# Mutations in a minibinder against a Solanoideae LRR protein

The target was the F-box/LRR-repeat protein 15/At3g58940/PEG3-like LRR domain-containing protein from Solanoideae.

Target sequence: MPLLNLCSNLTSLVDLIVDDVKELTCFPDEMLRNNVSLEHLLVLNCREFRELPQSLYNLRSLKSLRIERCNNFSSFPVPSGENHFTSLQSLELSNCDALTSLPSEMLERCRSLESLKVNKCNNLVSFPLHVWEMPSLSYLNISKCLKLDSVPAQGLHRLTGLQELCIGPFSETVDFEAFQLIFNGIQRLSSLPKLEVYGNRQWDSLPYQVMQLSSLTEIGINDFGIKTLPDRFGNLTSLETLELVRCRRLFRT

Starting binder sequence: MKRRRKPVLVEYVRVPVSQLEATIDRLAREAEAQDEVIDAMVITIVGDIAYLIVDYIAAADEDKPPD

Structure prediction before any mutation:
Amino acid sequence: MPLLNLCSNLTSLVDLIVDDVKELTCFPDEMLRNNVSLEHLLVLNCREFRELPQSLYNLRSLKSLRIERCNNFSSFPVPSGENHFTSLQSLELSNCDALTSLPSEMLERCRSLESLKVNKCNNLVSFPLHVWEMPSLSYLNISKCLKLDSVPAQGLHRLTGLQELCIGPFSETVDFEAFQLIFNGIQRLSSLPKLEVYGNRQWDSLPYQVMQLSSLTEIGINDFGIKTLPDRFGNLTSLETLELVRCRRLFRT
Amino acid sequence: MKRRRKPVLVEYVRVPVSQLEATIDRLAREAEAQDEVIDAMVITIVGDIAYLIVDYIAAADEDKPPD
Repeated sequence: MPLLNLCSNLTSLVDLIVDDVKELTCFPDEMLRNNVSLEHLLVLNCREFRELPQSLYNLRSLKSLRIERCNNFSSFPVPSGENHFTSLQSLELSNCDALTSLPSEMLERCRSLESLKVNKCNNLVSFPLHVWEMPSLSYLNISKCLKLDSVPAQGLHRLTGLQELCIGPFSETVDFEAFQLIFNGIQRLSSLPKLEVYGNRQWDSLPYQVMQLSSLTEIGINDFGIKTLPDRFGNLTSLETLELVRCRRLFRT
Repeated sequence: MKRRRKPVLVEYVRVPVSQLEATIDRLAREAEAQDEVIDAMVITIVGDIAYLIVDYIAAADEDKPPD
């Protein structure tokens, strides 16, 4: 990887965007270790990209990590040693079909995380409990991960600073009743302004907890089989924007 | 707003909130008459008025997955 080898000699990079580099399988360990000023790392459309090196956790200035449409990206290294991974504010993993889990040890090191997005990771089967132990989190998106069958139900209420939640659908083994349980306690998030919920065409109602979120100003309802808006929808007196996407039975197609 | 498939028509509608469900029903019937379906709708509420942005797609594309 000649260009990435050349980047190992650069020590002042702040932003690195790698898009559609067909031969990239991993960053050279020295490349990340030497770029201590790196703030933003984006890896996009790199089909052969498989993993990140241990030196990821030494990037003390890293604020944003985004891996998107990297079909072979399968794992984060398990961190060890001293934690320098203290600046990370945003983690996005989208369309990473080889990813089956996230190590809880990695999330434990992301003490400053404000934004977490895990979207369309089609083979992700579980999500660690540490997601509920991130007090700085203001944006959480766990959506369209269609094999995810183990999402911890306890703890959503602990994310008291949450400003936006995007969630669902998950594995077919997570039926509507199981999906509703994830929302238990959400009414304690009395300041939550934005909700996006993704459902299933067989689900003819919304999770009842949604109507308890009187602080919502924006709600998106996606892919549900509802025939009418719920009667209690009028209880959402702060609502300014309602988005309805592919709610076919509501649109009487 | 999130990236969706490109609509064949985008319509802007302004109605009282009290007329919202009836308006959705009317728009759906009118779309069917044009061999179209509503793919997405964004509703912004200001006082008693609803402002709708309505995305239509061809009926033939209804069952195709979004990109």

Every structure and binding outcome described here was predicted by computer, and none was measured.

## Candidate 1: I43Y

I43, on the binder's second strand, shared a backbone hydrogen bond with target L242 and rested against that leucine. Mutating it to tyrosine was predicted to destabilize the complex severely. No reliable binding arrangement emerged, perhaps because the aromatic ring needed more room than the site offered. The starting design remained the current lead.

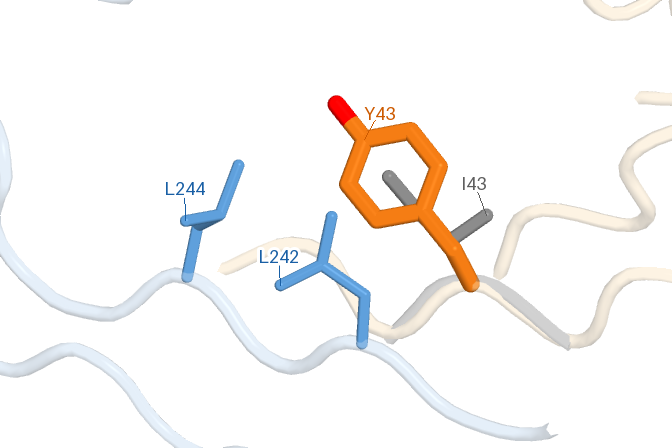
Binder mutation I43Y is shown with the old side chain in gray, the new one in orange, and target residues L242 and L244 in blue. Here and below, any dashes link polar atoms that lie close in one sampled model; the text counts only contacts that most of the models share.

## Candidate 2: I45N

Further along that strand, asparagine replaced I45, whose backbone was hydrogen-bonded to that of target E240. Predicted affinity decreased, and the binder's placement became uncertain. Asparagine can make the same backbone bond, so its polarity or its weaker preference for strands was the likelier cause.

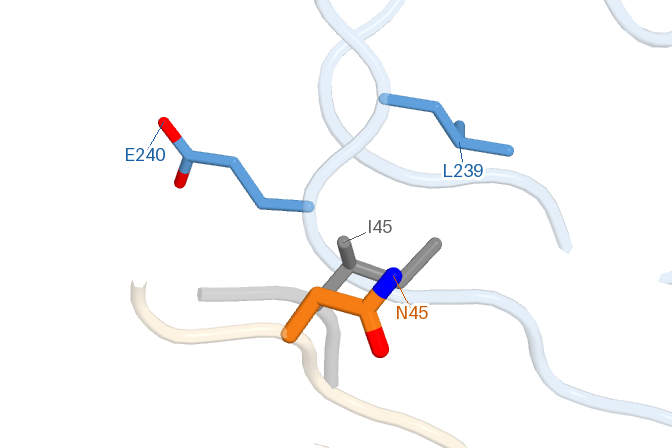
Binder mutation I45N appears beside target L239 and E240.

## Candidate 3: M41I and I43V

This candidate exchanged two hydrophobic residues on the binder's strand. M41 paired its backbone with target L244 and touched target F251, while I43 lay against target L242. Together the mutations were predicted to stabilize the complex, and the candidate became the current lead.

Both positions kept their contacts. In addition, binder I45 settled against target E240, and binder D63 formed a salt bridge with target R201. Isoleucine and valine branch close to the backbone and favor strands, so the pair may have fitted more neatly, although neither mutation was tested alone.

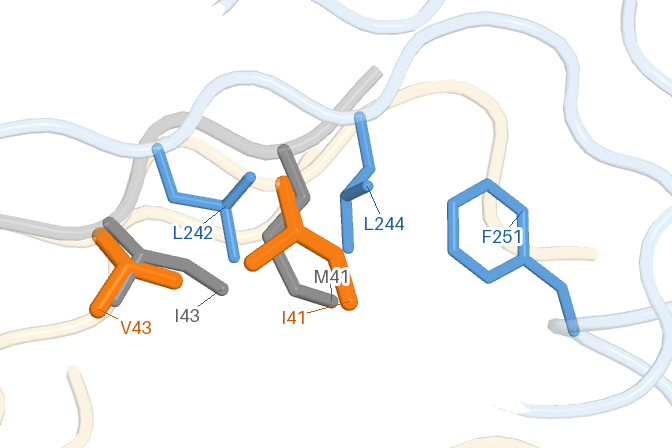
Binder mutations M41I and I43V are drawn with target L242, L244 and F251.

## Candidate 4: I24K and A28L

In the binder's first helix, I24 grazed target L244, L250 and F251, and A28 sat against target F251 and R252. With lysine and leucine in their respective places, predicted affinity decreased sharply, and no dependable model of the complex resulted. A charge beside hydrophobic residues, crowding at position 28, or both could have been responsible.

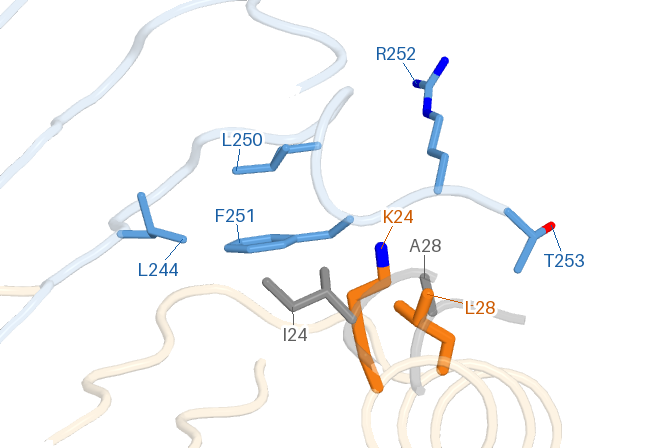
Binder mutations I24K and A28L are shown near target L244, L250, F251, R252 and T253.

## Candidate 5: V42L

Binder V42, a strand residue touching target E243, was enlarged to leucine. Predicted affinity was essentially unchanged, so the current lead kept valine. Leucine made the same contact, and its extra carbon apparently added little.

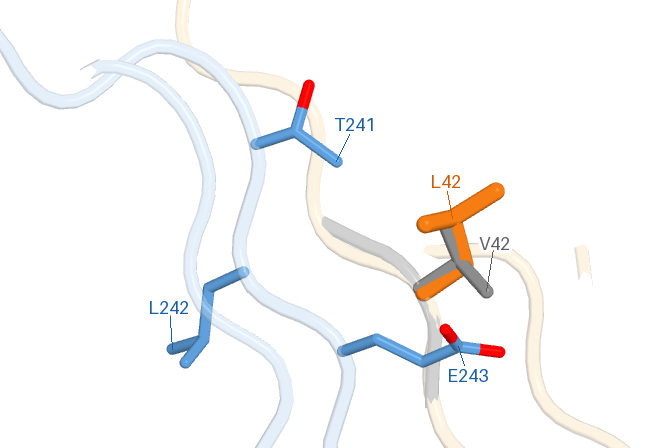
Binder mutation V42L appears alongside target T241, L242 and E243.

## Candidate 6: I41V

Valine shortened binder I41, which contacted target F251 and bonded to the backbone of target L244. The mutation was predicted to destabilize the complex. Both interactions survived, so the contacts alone did not explain the result, though the smaller side chain may have covered the phenylalanine less fully.

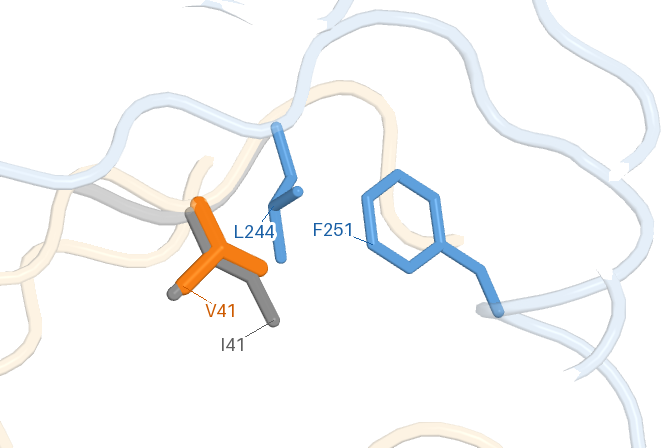
Binder mutation I41V is drawn with target L244 and F251.

## Candidate 7: E21R

Arginine reversed the charge of E21, which lay in the binder's first helix against target loop residue L229. A large decrease in predicted affinity followed, and the binder could not be placed with confidence. Arginine may have been too long for the site, or repelled by nearby target K227.

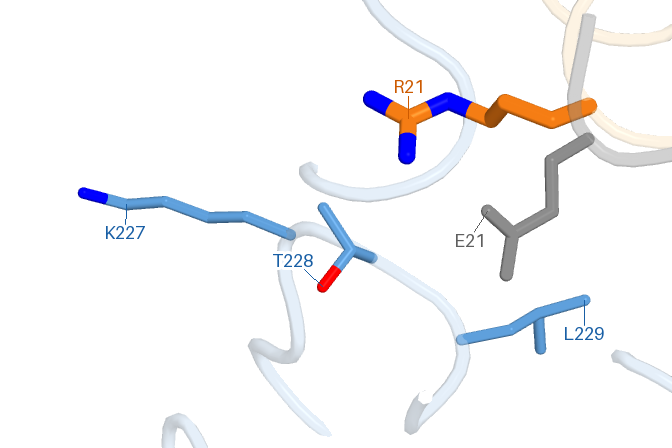
Binder mutation E21R is shown by target K227, T228 and L229.

## Candidate 8: I45K

In the current lead, binder I45 both leaned on target E240 and bonded to its backbone. Lysine at this position was predicted to destabilize the complex. The backbone bond persisted, but no salt bridge formed, and packing was lost both here and between binder V43 and target L242. As with asparagine, the result suggested that position 45 needed hydrophobic surface, even beside an acidic residue.

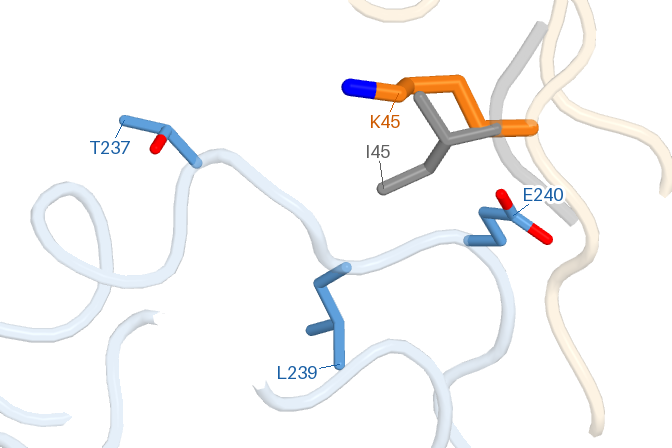
Binder mutation I45K appears with target T237, L239 and E240.

## Candidate 9: V43D

Aspartate replaced binder V43, which met target L242 through both backbone and side chain. Predicted affinity decreased steeply, leaving no trustworthy bound structure. Burying a carboxylate against leucine would strip away its water without supplying a partner, a likely source of the penalty.

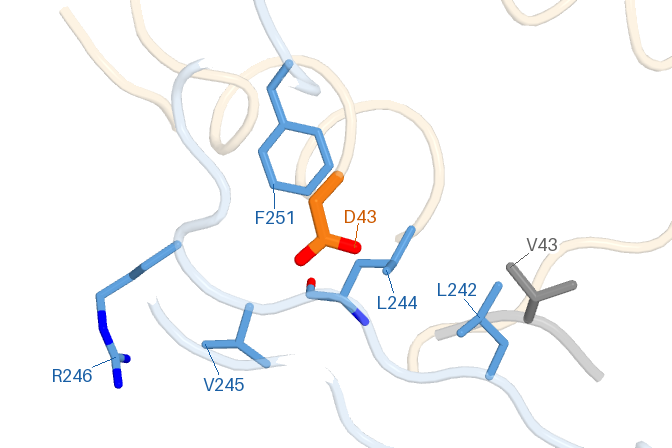
Binder mutation V43D is overlaid on the current lead's pose, with target L242, L244, V245, R246 and F251.

## Candidate 10: V43F

The same binder valine, next to target L242, was changed to phenylalanine. This was predicted to destabilize the complex greatly, and the binding geometry was unresolved. Since phenylalanine lacks tyrosine's hydroxyl yet also fared badly, bulk was probably the difficulty with both rings.

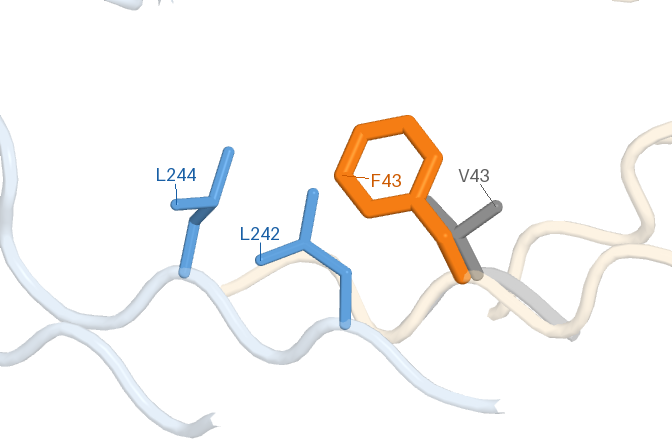
Binder mutation V43F is drawn beside target L242 and L244.

## Candidate 11: R4Q and E21A

Binder loop residue R4, which only brushed target E243 and V245, became glutamine, while binder E21, against target L229, became alanine. The pair decreased predicted affinity. Binder Q4 hydrogen-bonded to target K144, but A21 had no consistent partner, and binder K2 lost its salt bridge with target E196. Those losses may have outweighed the new bond, though each mutation's share was unknown.

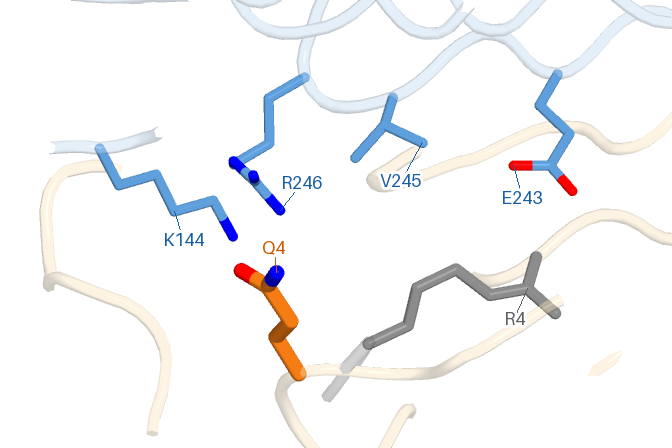
Binder mutation R4Q is shown with target K144, E243, V245 and R246.

## Candidate 12: I41E and E62Q

Glutamate replaced binder I41, the partner of target L244 and F251. Glutamine replaced binder loop residue E62, which formed salt bridges with target R248 and R252 and also packed against and hydrogen-bonded to R248. The combination was predicted to destabilize the complex strongly, and it yielded no credible docked arrangement. Plausible causes were the charge introduced beside an aromatic ring and the charge removed beside the arginines.

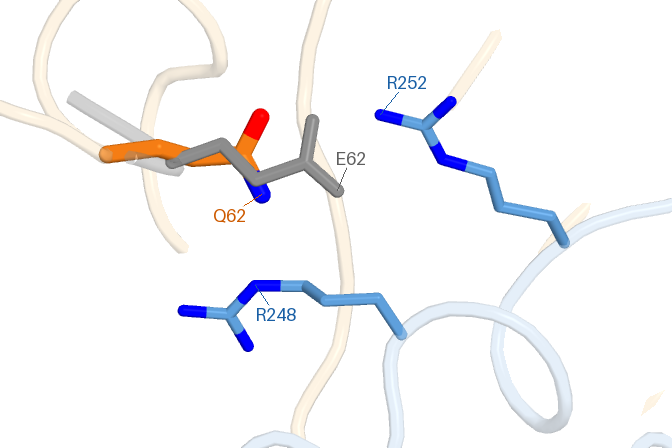
Binder mutation E62Q is superimposed on the current lead's pose, near target R248 and R252.

## Candidate 13: R5E and I38V

Binder loop residue R5 lay near the similarly charged target R248, and binder strand residue I38 touched target F251. Changing them to glutamate and valine left predicted affinity about level, and neither was carried forward. V38 preserved its contact, whereas E5 found no lasting partner. Any relief of repulsion was presumably small or offset by other changes, which included binder R4 approaching target R248. Binder K2 also gained a backbone hydrogen bond to target R246.

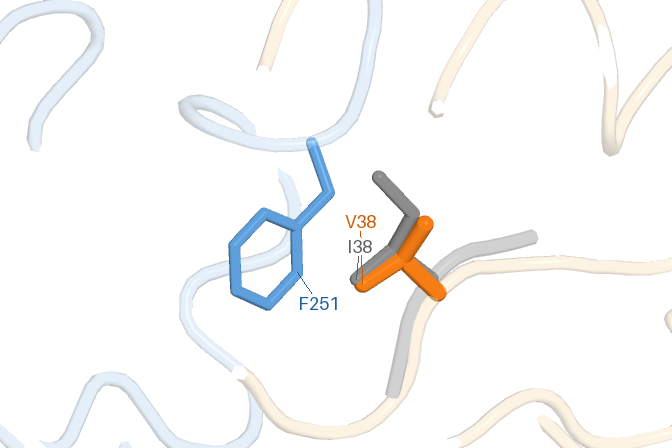
Binder mutation I38V appears next to target F251.

## Candidate 14: E21Q

Binder E21, resting on target L229, was replaced by glutamine, a neutral residue of similar size. Predicted affinity increased greatly, making this the current lead.

Q21 packed against target T228 and hydrogen-bonded to the backbone of target L229, while binder L20 gained contact with L229. Unlike a charged glutamate, glutamine can donate a hydrogen bond, which probably suited this loop. Alanine's side chain cannot do so, and arginine offers donors only with extra length and a positive charge.

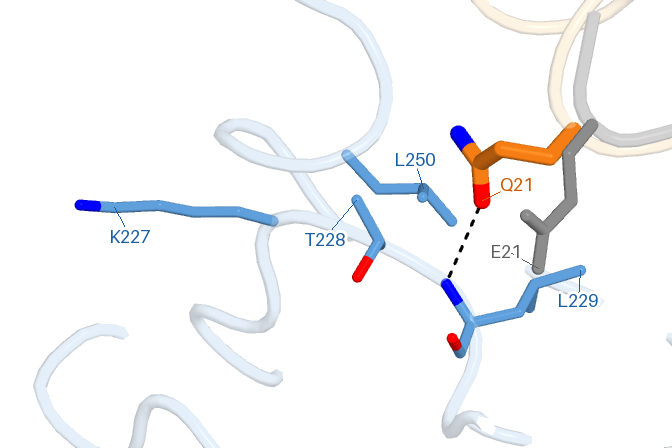
Binder mutation E21Q is drawn among target K227, T228, L229 and L250.

## Candidate 15: I41L and E62I

Leucine replaced binder I41 beside target L244 and F251, and isoleucine replaced binder E62 beside target R248 and R252. These mutations were predicted to destabilize the complex. L41 retained the earlier contacts and added packing against target L244, whereas I62 still touched target R248 but lost the salt bridges and hydrogen bond. Losing those polar interactions was a plausible cause, but leucine's different shape could also have contributed.

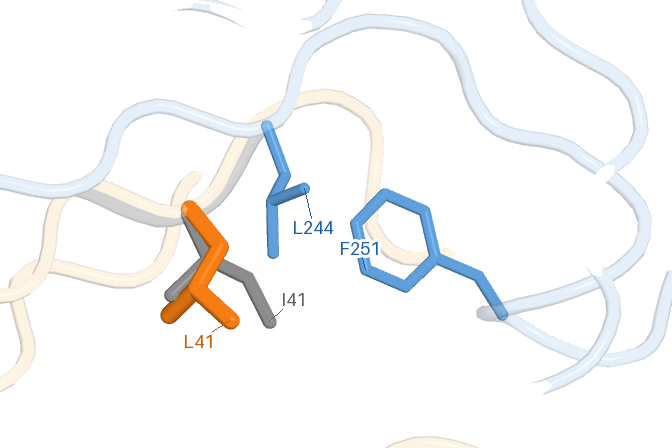
Binder mutation I41L is shown against target L244 and F251.

## Candidate 16: V42L

Binder V42, still touching target E243, was changed to leucine, this time with Q21 present. Again predicted affinity hardly moved, and valine stayed. The contact was preserved, suggesting that this position tolerated either size.

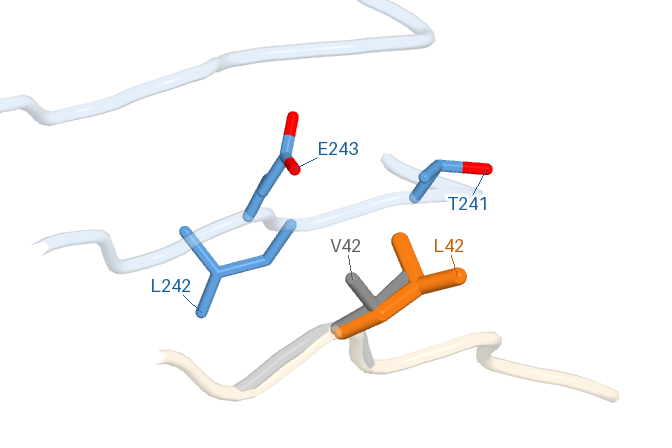
Binder mutation V42L is pictured with target T241, L242 and E243.

## Candidate 17: R4D and I45F

In the current lead, binder R4 sat near another positive residue, target R246. Binder I45 touched target L239 and E240 and bonded to the latter's backbone. Introducing aspartate at 4 and phenylalanine at 45 increased predicted affinity, and both were kept.

D4 formed a salt bridge with target R246, while F45 maintained the existing contacts and also reached target L242. Charge attraction and broader hydrophobic packing may both have helped, but their effects were not separated.

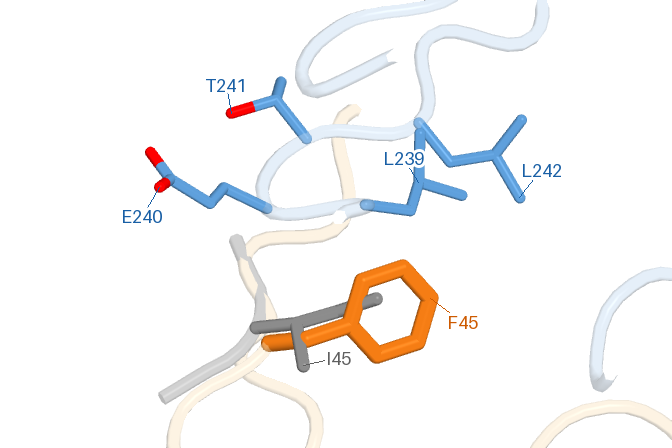
Binder mutation I45F appears with target L239, E240, T241 and L242.

## The resulting design

Candidate 17 ranked highest overall. It carried R4D, E21Q, M41I, I43V and I45F, with a confidently modelled interface and a predicted affinity far above that of the starting design.

Final binder sequence: MKRDRKPVLVEYVRVPVSQLQATIDRLAREAEAQDEVIDAIVVTFVGDIAYLIVDYIAAADEDKPPD

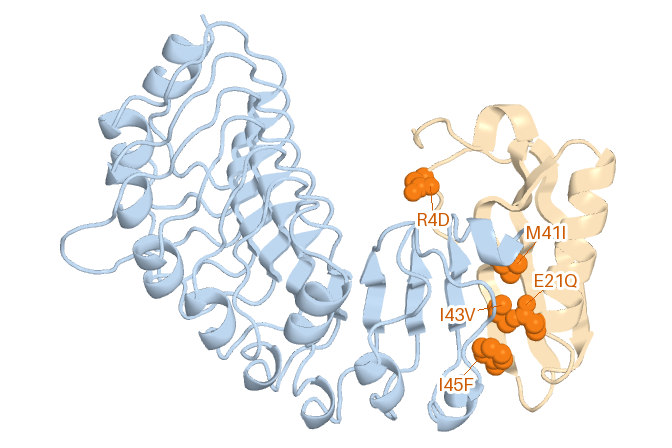
The whole final complex is shown with the target in pale blue, the binder in pale orange, and side chains that differ from the start as orange spheres.

## What this target wants from a binder

The predictions favored a binder strand whose residues 39, 41, 43 and 45 paired with the backbone of target R246, L244, L242 and E240. Its best side chains were isoleucine at 41 against target F251, a compact valine at 43, and a larger hydrophobic residue at 45. Position 42 accepted valine or leucine.

Around that strand, the predictions favored glutamine at binder position 21 to bond with the backbone of target L229. The best design also had acidic residues at 4 and 62, facing target R246 and the R248/R252 pair respectively, and retained I24 and A28. Support for these four positions came only from paired mutations.

On the same predicted evidence, the binder choices to avoid were aromatic residues or aspartate at 43, asparagine or lysine at 45, valine at 41, and arginine at 21. The pairs I24K/A28L, R4Q/E21A, I41E/E62Q and I41L/E62I were disfavored as well.